Designing a minibinder against MobC

A tryptophan near the end of the chain marks one edge of the binding site on MobC, a plasmid mobilization relaxosome protein from Sphingobacteriaceae. From there, a largely helical surface rich in leucine and isoleucine extends beneath the third and fourth helices of an 81-residue minibinder. All structures and binding effects described here come from computation rather than experiment.

Target sequence: MPRRKAKECDLLQHKLQTRVNAAKFKQLSELAAKAANGSTSDLLRDILNNRQLVVHTVDKTLAEYMPELIRIRKEINAIGNNINQVTRYFNQCQEETKKIFFATRVAGLYEKSASKAEELLRVIEQLGERWLRK

Starting binder: DLEEFVEELLEIYEEEYKEVLGEEYEDFKREMRRLAERGDIAGLIVLLAQPKAIKRLMETKGMTQEEGSEFFSLLQSIFSQ

The two are predicted to dock like this:
Amino acid sequence: MPRRKAKECDLLQHKLQTRVNAAKFKQLSELAAKAANGSTSDLLRDILNNRQLVVHTVDKTLAEYMPELIRIRKEINAIGNNINQVTRYFNQCQEETKKIFFATRVAGLYEKSASKAEELLRVIEQLGERWLRK
Amino acid sequence: DLEEFVEELLEIYEEEYKEVLGEEYEDFKREMRRLAERGDIAGLIVLLAQPKAIKRLMETKGMTQEEGSEFFSLLQSIFSQ
Repeated sequence: MPRRKAKECDLLQHKLQTRVNAAKFKQLSELAAKAANGSTSDLLRDILNNRQLVVHTVDKTLAEYMPELIRIRKEINAIGNNINQVTRYFNQCQEETKKIFFATRVAGLYEKSASKAEELLRVIEQLGERWLRK
Repeated sequence: DLEEFVEELLEIYEEEYKEVLGEEYEDFKREMRRLAERGDIAGLIVLLAQPKAIKRLMETKGMTQEEGSEFFSLLQSIFSQ
């Protein structure tokens, strides 16, 4: 019976899959587009294997906050590198006047880092608040 | 000594970190120690902000421990890359 092979392959032209049930395919494609870790093929495979599908909607919220998180992380990295560098000079220095100078600079860098840590905390809280409303 | 500082923090705040992070507490503890061993002050600042933020969300927005653990895992994927 050659008709069966031709009909099923033609109806399922996208690996037996993507053109069947136009309304259902549209719904599945929209769901796959929202999946954080999956392609359309992976989504369909999971459904066909009767697995639970978990849809994560955090991608759009992350995109809104990612630039600020990256900027704050870079600023904290720069402060941390400066703290490490000045602390090394302090530990190596034996002249009291220079030790006082380096200690003052370290105190200023810790104060600046505390300000940035608070800024980071606020952004993480904002992200979490939005993430909770998912 | 950054490693000694981290051990003191973990000893003092163990119950709070367990309450906030749930199953993620062991991974948090491991990462704290790794950053301290490397002298990574910036990494510790970023890491310590996370349970503090989650605790505030639990207190003010009703975030559950399970939600806090899941959110911490998300934050780690952002910052540990």

Every substitution is made in the binder, on the best design so far, called the parent sequence.

What happens when Ala42→Thr in helix 3 joins Glu70→Leu and Leu75→Trp in helix 4? The mutant is predicted to impair binding severely. In the parent sequence, Ala42 rests against target Ile76 and Asn77, Glu70 forms a salt bridge with target Lys134, and Leu75 meets target Ile124. Crowding and a lost charge pair could both matter, but no reliable bound structure emerges.

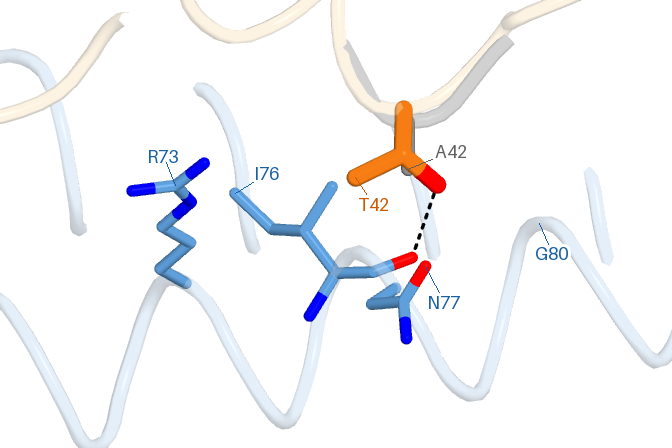
Ala42→Thr, with the old side chain gray, the new one orange, and target Arg73, Ile76, Asn77 and Gly80 blue. In every panel, a dashed line is a polar contact in that particular model; the discussion ignores those that don't recur across predictions.

How does Leu57→Lys, in helix 3, fare alone? The predicted effect is strongly negative. Leucine lies against target Gly128 and Glu129, whereas lysine contacts target Glu125 instead, and binder Lys61 loses its salt bridge to target Glu129. A nonpolar side chain probably suits the backbone exposed at the target's glycine better.

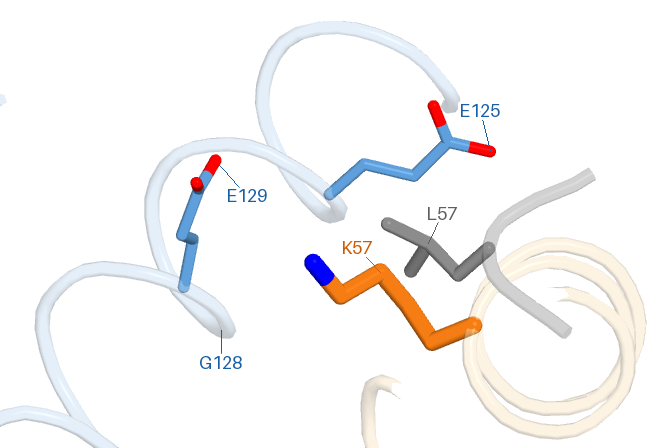
Leu57→Lys beside target Glu125, Gly128 and Glu129.

What about Ala42→Val with Phe71→Val and Phe79→Ser in helix 4? Together they are predicted to destabilize the complex greatly. Binder Phe71 ordinarily touches target Ile124, Leu127, Gly128 and Trp131, while binder Phe79 covers target Leu69, Leu120 and Ile124. Removing both rings plausibly hollows out the interface, though the mutant cannot be placed with confidence.

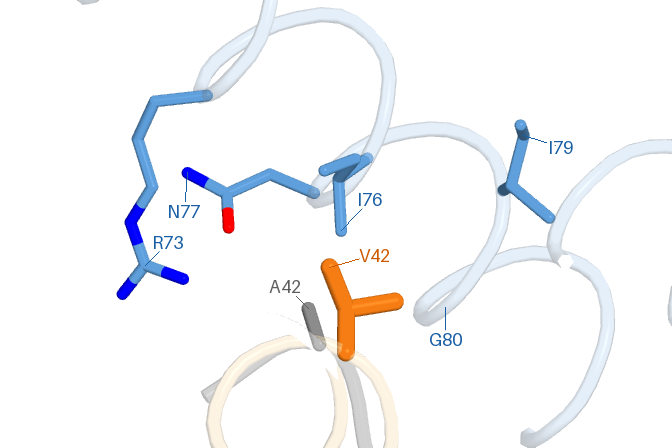
Ala42→Val laid onto the parent's pose, near target Ile76, Asn77 and Gly80.

Do Val46→Leu, Arg56→Lys and Lys61→His, all in helix 3, make a difference? They are predicted to impair binding sharply. Val46 nestles among target Arg73, Ile76 and Leu120, and binder Arg56 and Lys61 pair with target Glu125 and Glu129. Histidine is mostly uncharged at neutral pH, so a salt bridge may be lost, but the new arrangement is uncertain.

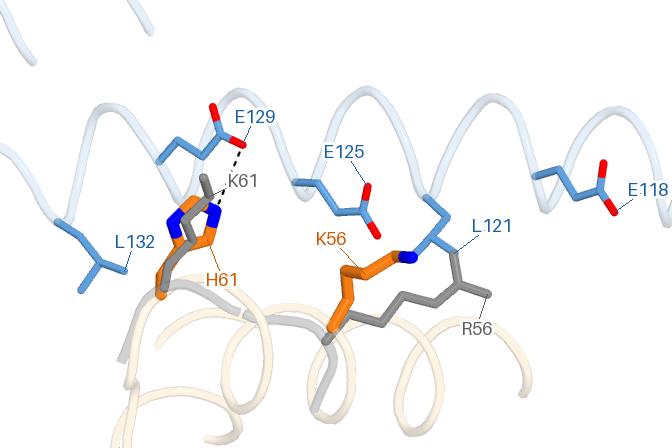
Lys61→His and Arg56→Lys near target Leu121, Glu125 and Glu129.

Where do Val46→His, Ala53→Arg and Glu67→Met lead? The predicted effect is large and negative, and no dependable complex is found. Binder Ala53 faces target Ile124, and binder Glu67 lies along target Trp131 and Leu132. Bringing histidine and arginine against hydrophobic surface may be costly, although the three effects cannot be separated.

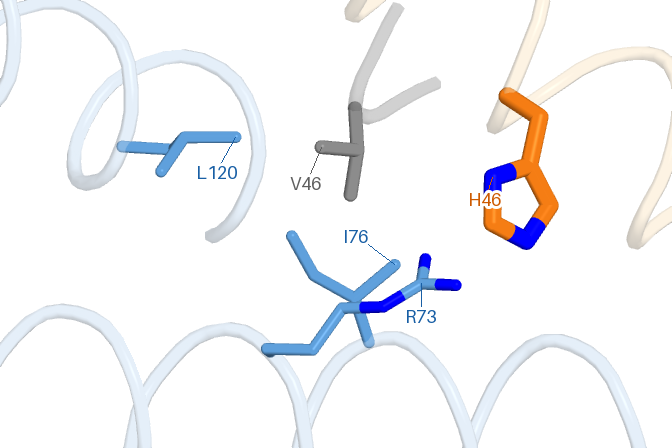
Val46→His overlaid on the parent's pose, with target Arg73, Ile76 and Leu120.

What if Val46→Leu comes with Lys52→Gln and Glu70→Ser? This mutant is predicted to destabilize the complex markedly. Leu46 keeps valine's neighbors and Gln52 still meets target Leu121. Ser70 stays against target Trp131 but cannot form the salt bridge to target Lys134. Binder Ile41 and Phe79 also lose touch with target Ile83 and Ile124, respectively, suggesting a disturbed fit.

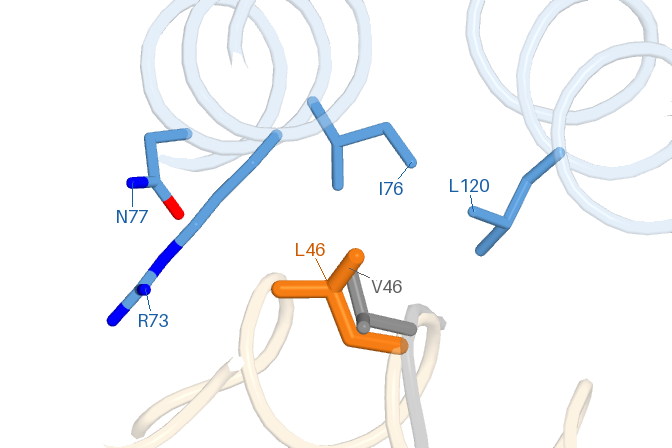
Val46→Leu among target Arg73, Ile76, Asn77 and Leu120.

What does Ala42→Asp do by itself? It is predicted to impair binding severely, leaving no trustworthy bound pose. Alanine's methyl group gives way to a larger, charged group, which probably lacks both room and water beside target Ile76 and Asn77.

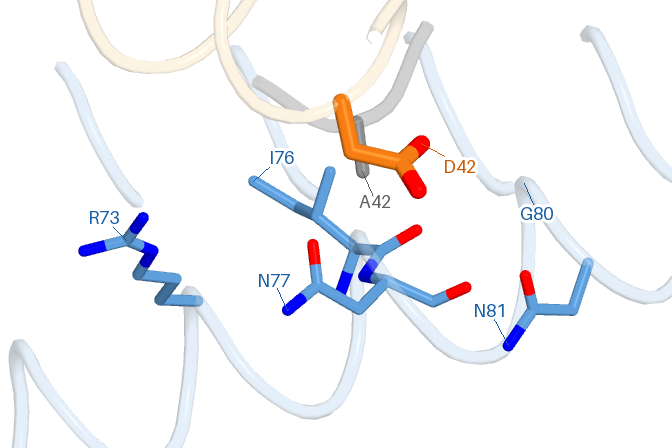
Ala42→Asp near target Ile76, Asn77, Gly80 and Asn81.

How do Ala49→Phe, Phe71→Ile and Phe79→Asn turn out? Their predicted effect is strongly negative. Binder Ala49 already reaches target Leu120, so a ring there may be too large, while helix 4 again gives up both interface phenylalanines. Without a reliable structure, either explanation remains open.

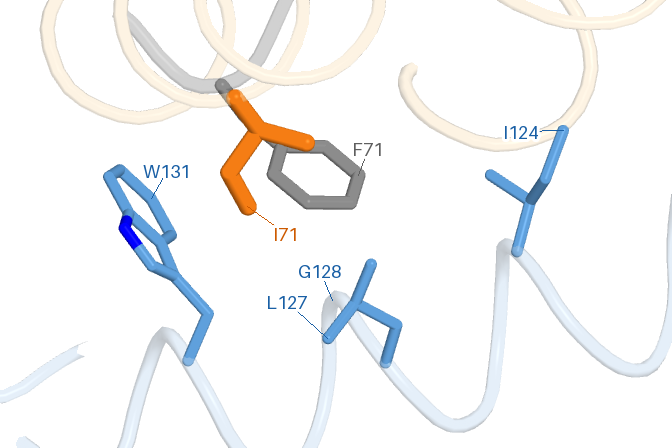
Phe71→Ile laid onto the parent's pose, with target Ile124, Leu127, Gly128 and Trp131.

What follows from Val46→Phe, Lys61→Tyr and Glu67→Leu? The combination is predicted to destabilize the complex greatly, and its geometry is unresolved. Tyrosine cannot replace lysine's charge opposite target Glu129, and phenylalanine may overfill valine's place by target Ile76.

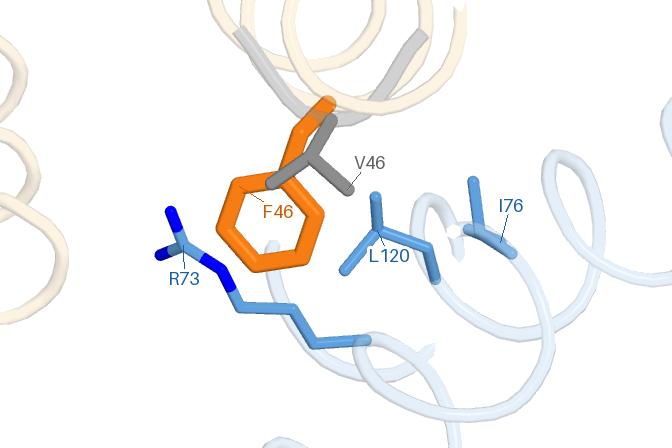
Val46→Phe beside target Arg73, Ile76 and Leu120.

And Val46→Pro with Leu57→Met and Lys61→Arg? This set is predicted to impair binding drastically. Methionine stays nonpolar and arginine stays positive, but proline lacks the backbone hydrogen that a helix uses for hydrogen bonding. Distortion of helix 3 is a reasonable guess, with no convincing pose to check it against.

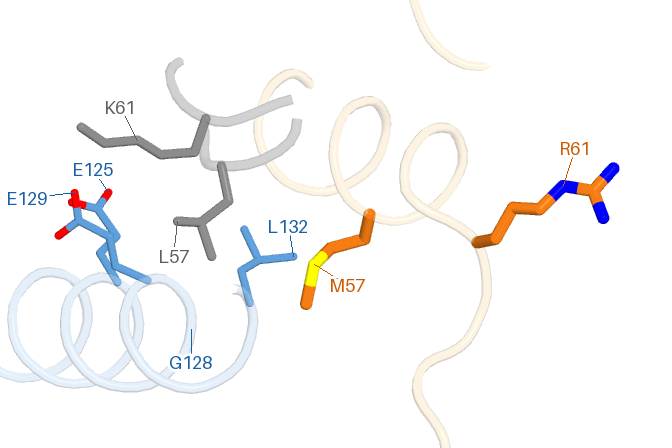
Leu57→Met and Lys61→Arg overlaid on the parent's pose, near target Glu125, Gly128 and Glu129.

How does the complex respond to Leu57→Asp, Glu70→Lys and Phe79→Tyr? The predicted effect is very negative, and the binder's placement is uncertain. Aspartate would face target Glu129 and lysine would face target Lys134, inviting repulsion at both sites. Tyrosine would also bring a hydroxyl toward the target's leucines.

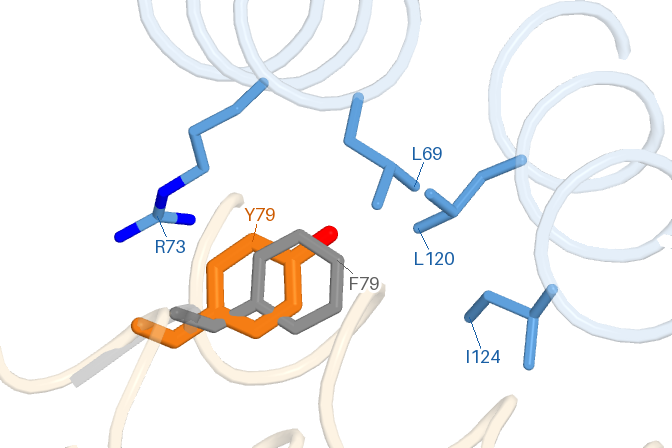
Phe79→Tyr laid onto the parent's pose, with target Leu69, Arg73, Leu120 and Ile124.

What does Ala42→Leu bring on its own? It is predicted to destabilize the complex substantially. Leucine keeps alanine's partners and adds target Gly80, yet binder Ile41 loses target Ile83 and binder Ile45 loses target Ile76. The extra bulk seems to wedge the helices apart, gaining a local contact at its neighbors' expense.

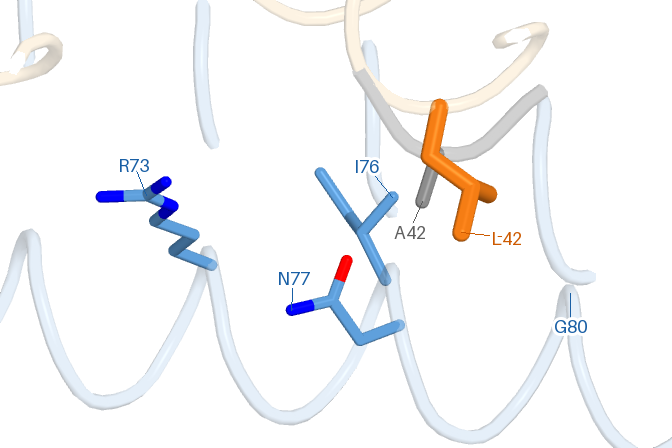
Ala42→Leu with target Arg73, Ile76, Asn77 and Gly80.

Does Ile41→Ser, early in helix 3, matter? It is predicted to impair binding, though less drastically than the preceding mutants. Isoleucine leans on target Ile83, whereas serine finds no lasting partner, so lost hydrophobic packing is the likely cause. The starting binder is still the parent sequence.

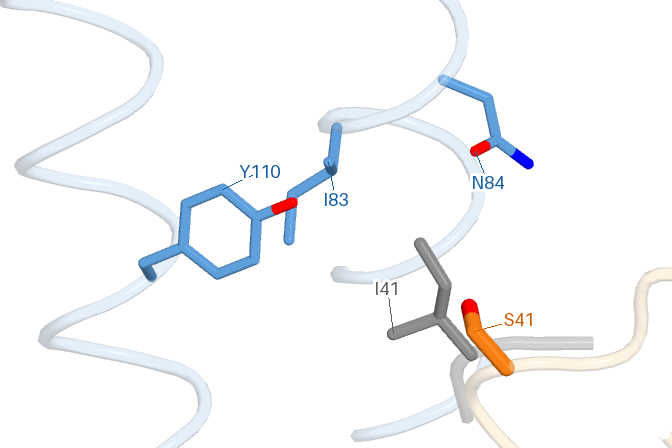
Ile41→Ser near target Ile83, Asn84 and Tyr110.

What about Gly39→Asn, in the loop before helix 3? This substitution is predicted to improve binding, and it enters the parent sequence. Both glycine and asparagine only graze target Asn84. An amide offers hydrogen bonding that could suit this polar neighbor, but these contacts do not explain the gain.

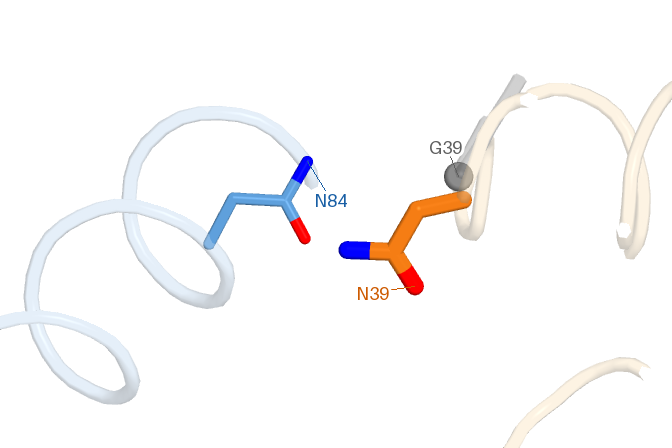
Gly39→Asn beside target Asn84.

With Asn39 in place, how do Gln76→Arg, Ser77→Ile and Phe79→Leu in helix 4 fare? The predicted effect is about neutral, and none is kept. Binder position 76 has no steady partner before or after, while Ile77 gains a contact with target Ser29. Leu79 retains target Leu69 and Ile124 but loses target Leu120 and a backbone hydrogen bond to target Arg73. Gains and losses may cancel.

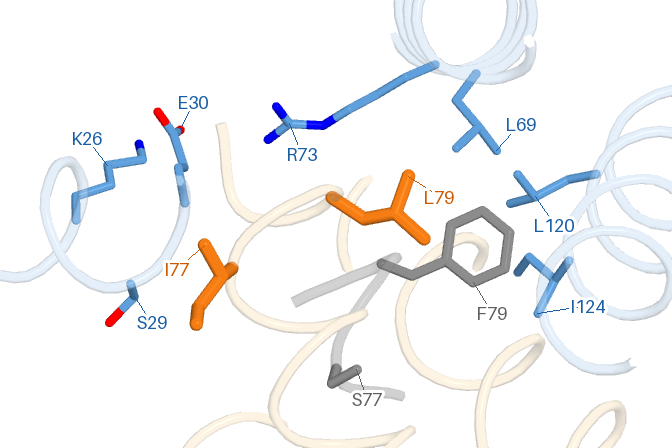
Phe79→Leu and Ser77→Ile with target Ser29, Leu69, Arg73, Leu120 and Ile124.

What if Gln76→Arg and Ser77→Ile accompany Ala42→Gly instead? The mutant is predicted to stabilize the complex, and all three are kept. Gly42 only brushes the target helix where alanine pressed on it, and binder Ile41 gains target Gly80, perhaps through a closer approach. Binder Ile77 now meets target Leu31, while binder Arg76 grazes target Gln27. No single substitution can be given the credit.

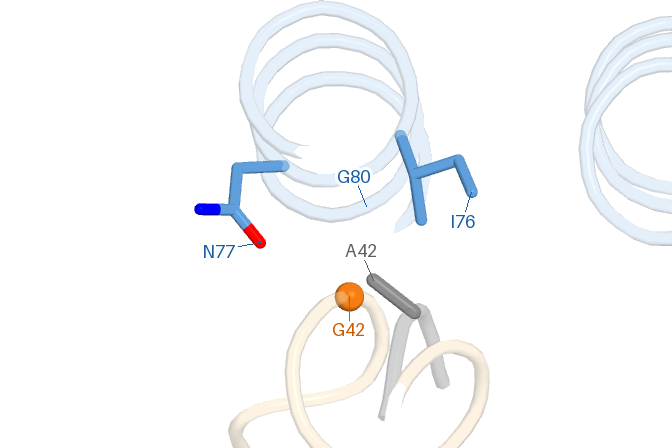
Ala42→Gly opposite target Ile76, Asn77 and Gly80.

The best design overall carries Gly39→Asn, Ala42→Gly, Gln76→Arg and Ser77→Ile, which together are predicted to improve binding greatly over the start. In its confidently modelled interface, binder Asn39 hydrogen-bonds to target Asn84.

Final binder: DLEEFVEELLEIYEEEYKEVLGEEYEDFKREMRRLAERNDIGGLIVLLAQPKAIKRLMETKGMTQEEGSEFFSLLRIIFSQ

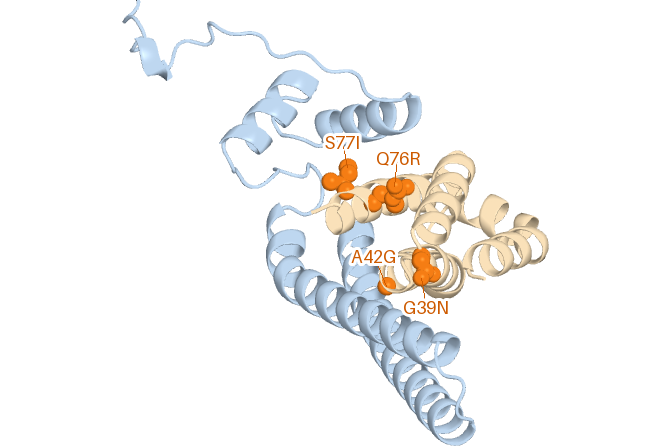
The final complex, with the target pale blue, the binder pale orange, and side chains that differ from the start as orange spheres.

For this target, the predictions favor a hydrophobic binder face built from Ile41, Ile45, Val46 and Leu57 in helix 3 and Phe71, Leu75, Ile78 and Phe79 in helix 4, though leucine at 79 is tolerated in one combination. They favor glycine or alanine at binder position 42, and the best design keeps alanine at 49 and 53. Around the rim, they favor positive side chains at 56 and 61 opposite the target's glutamates, asparagine at 39 and, more tentatively, isoleucine at 77. The clearest things to avoid are bulk or negative charge at 42, serine at 41 and lysine at 57. Replacing binder Val46 or removing both interface phenylalanines also looks unfavorable, although that evidence comes only from combined substitutions.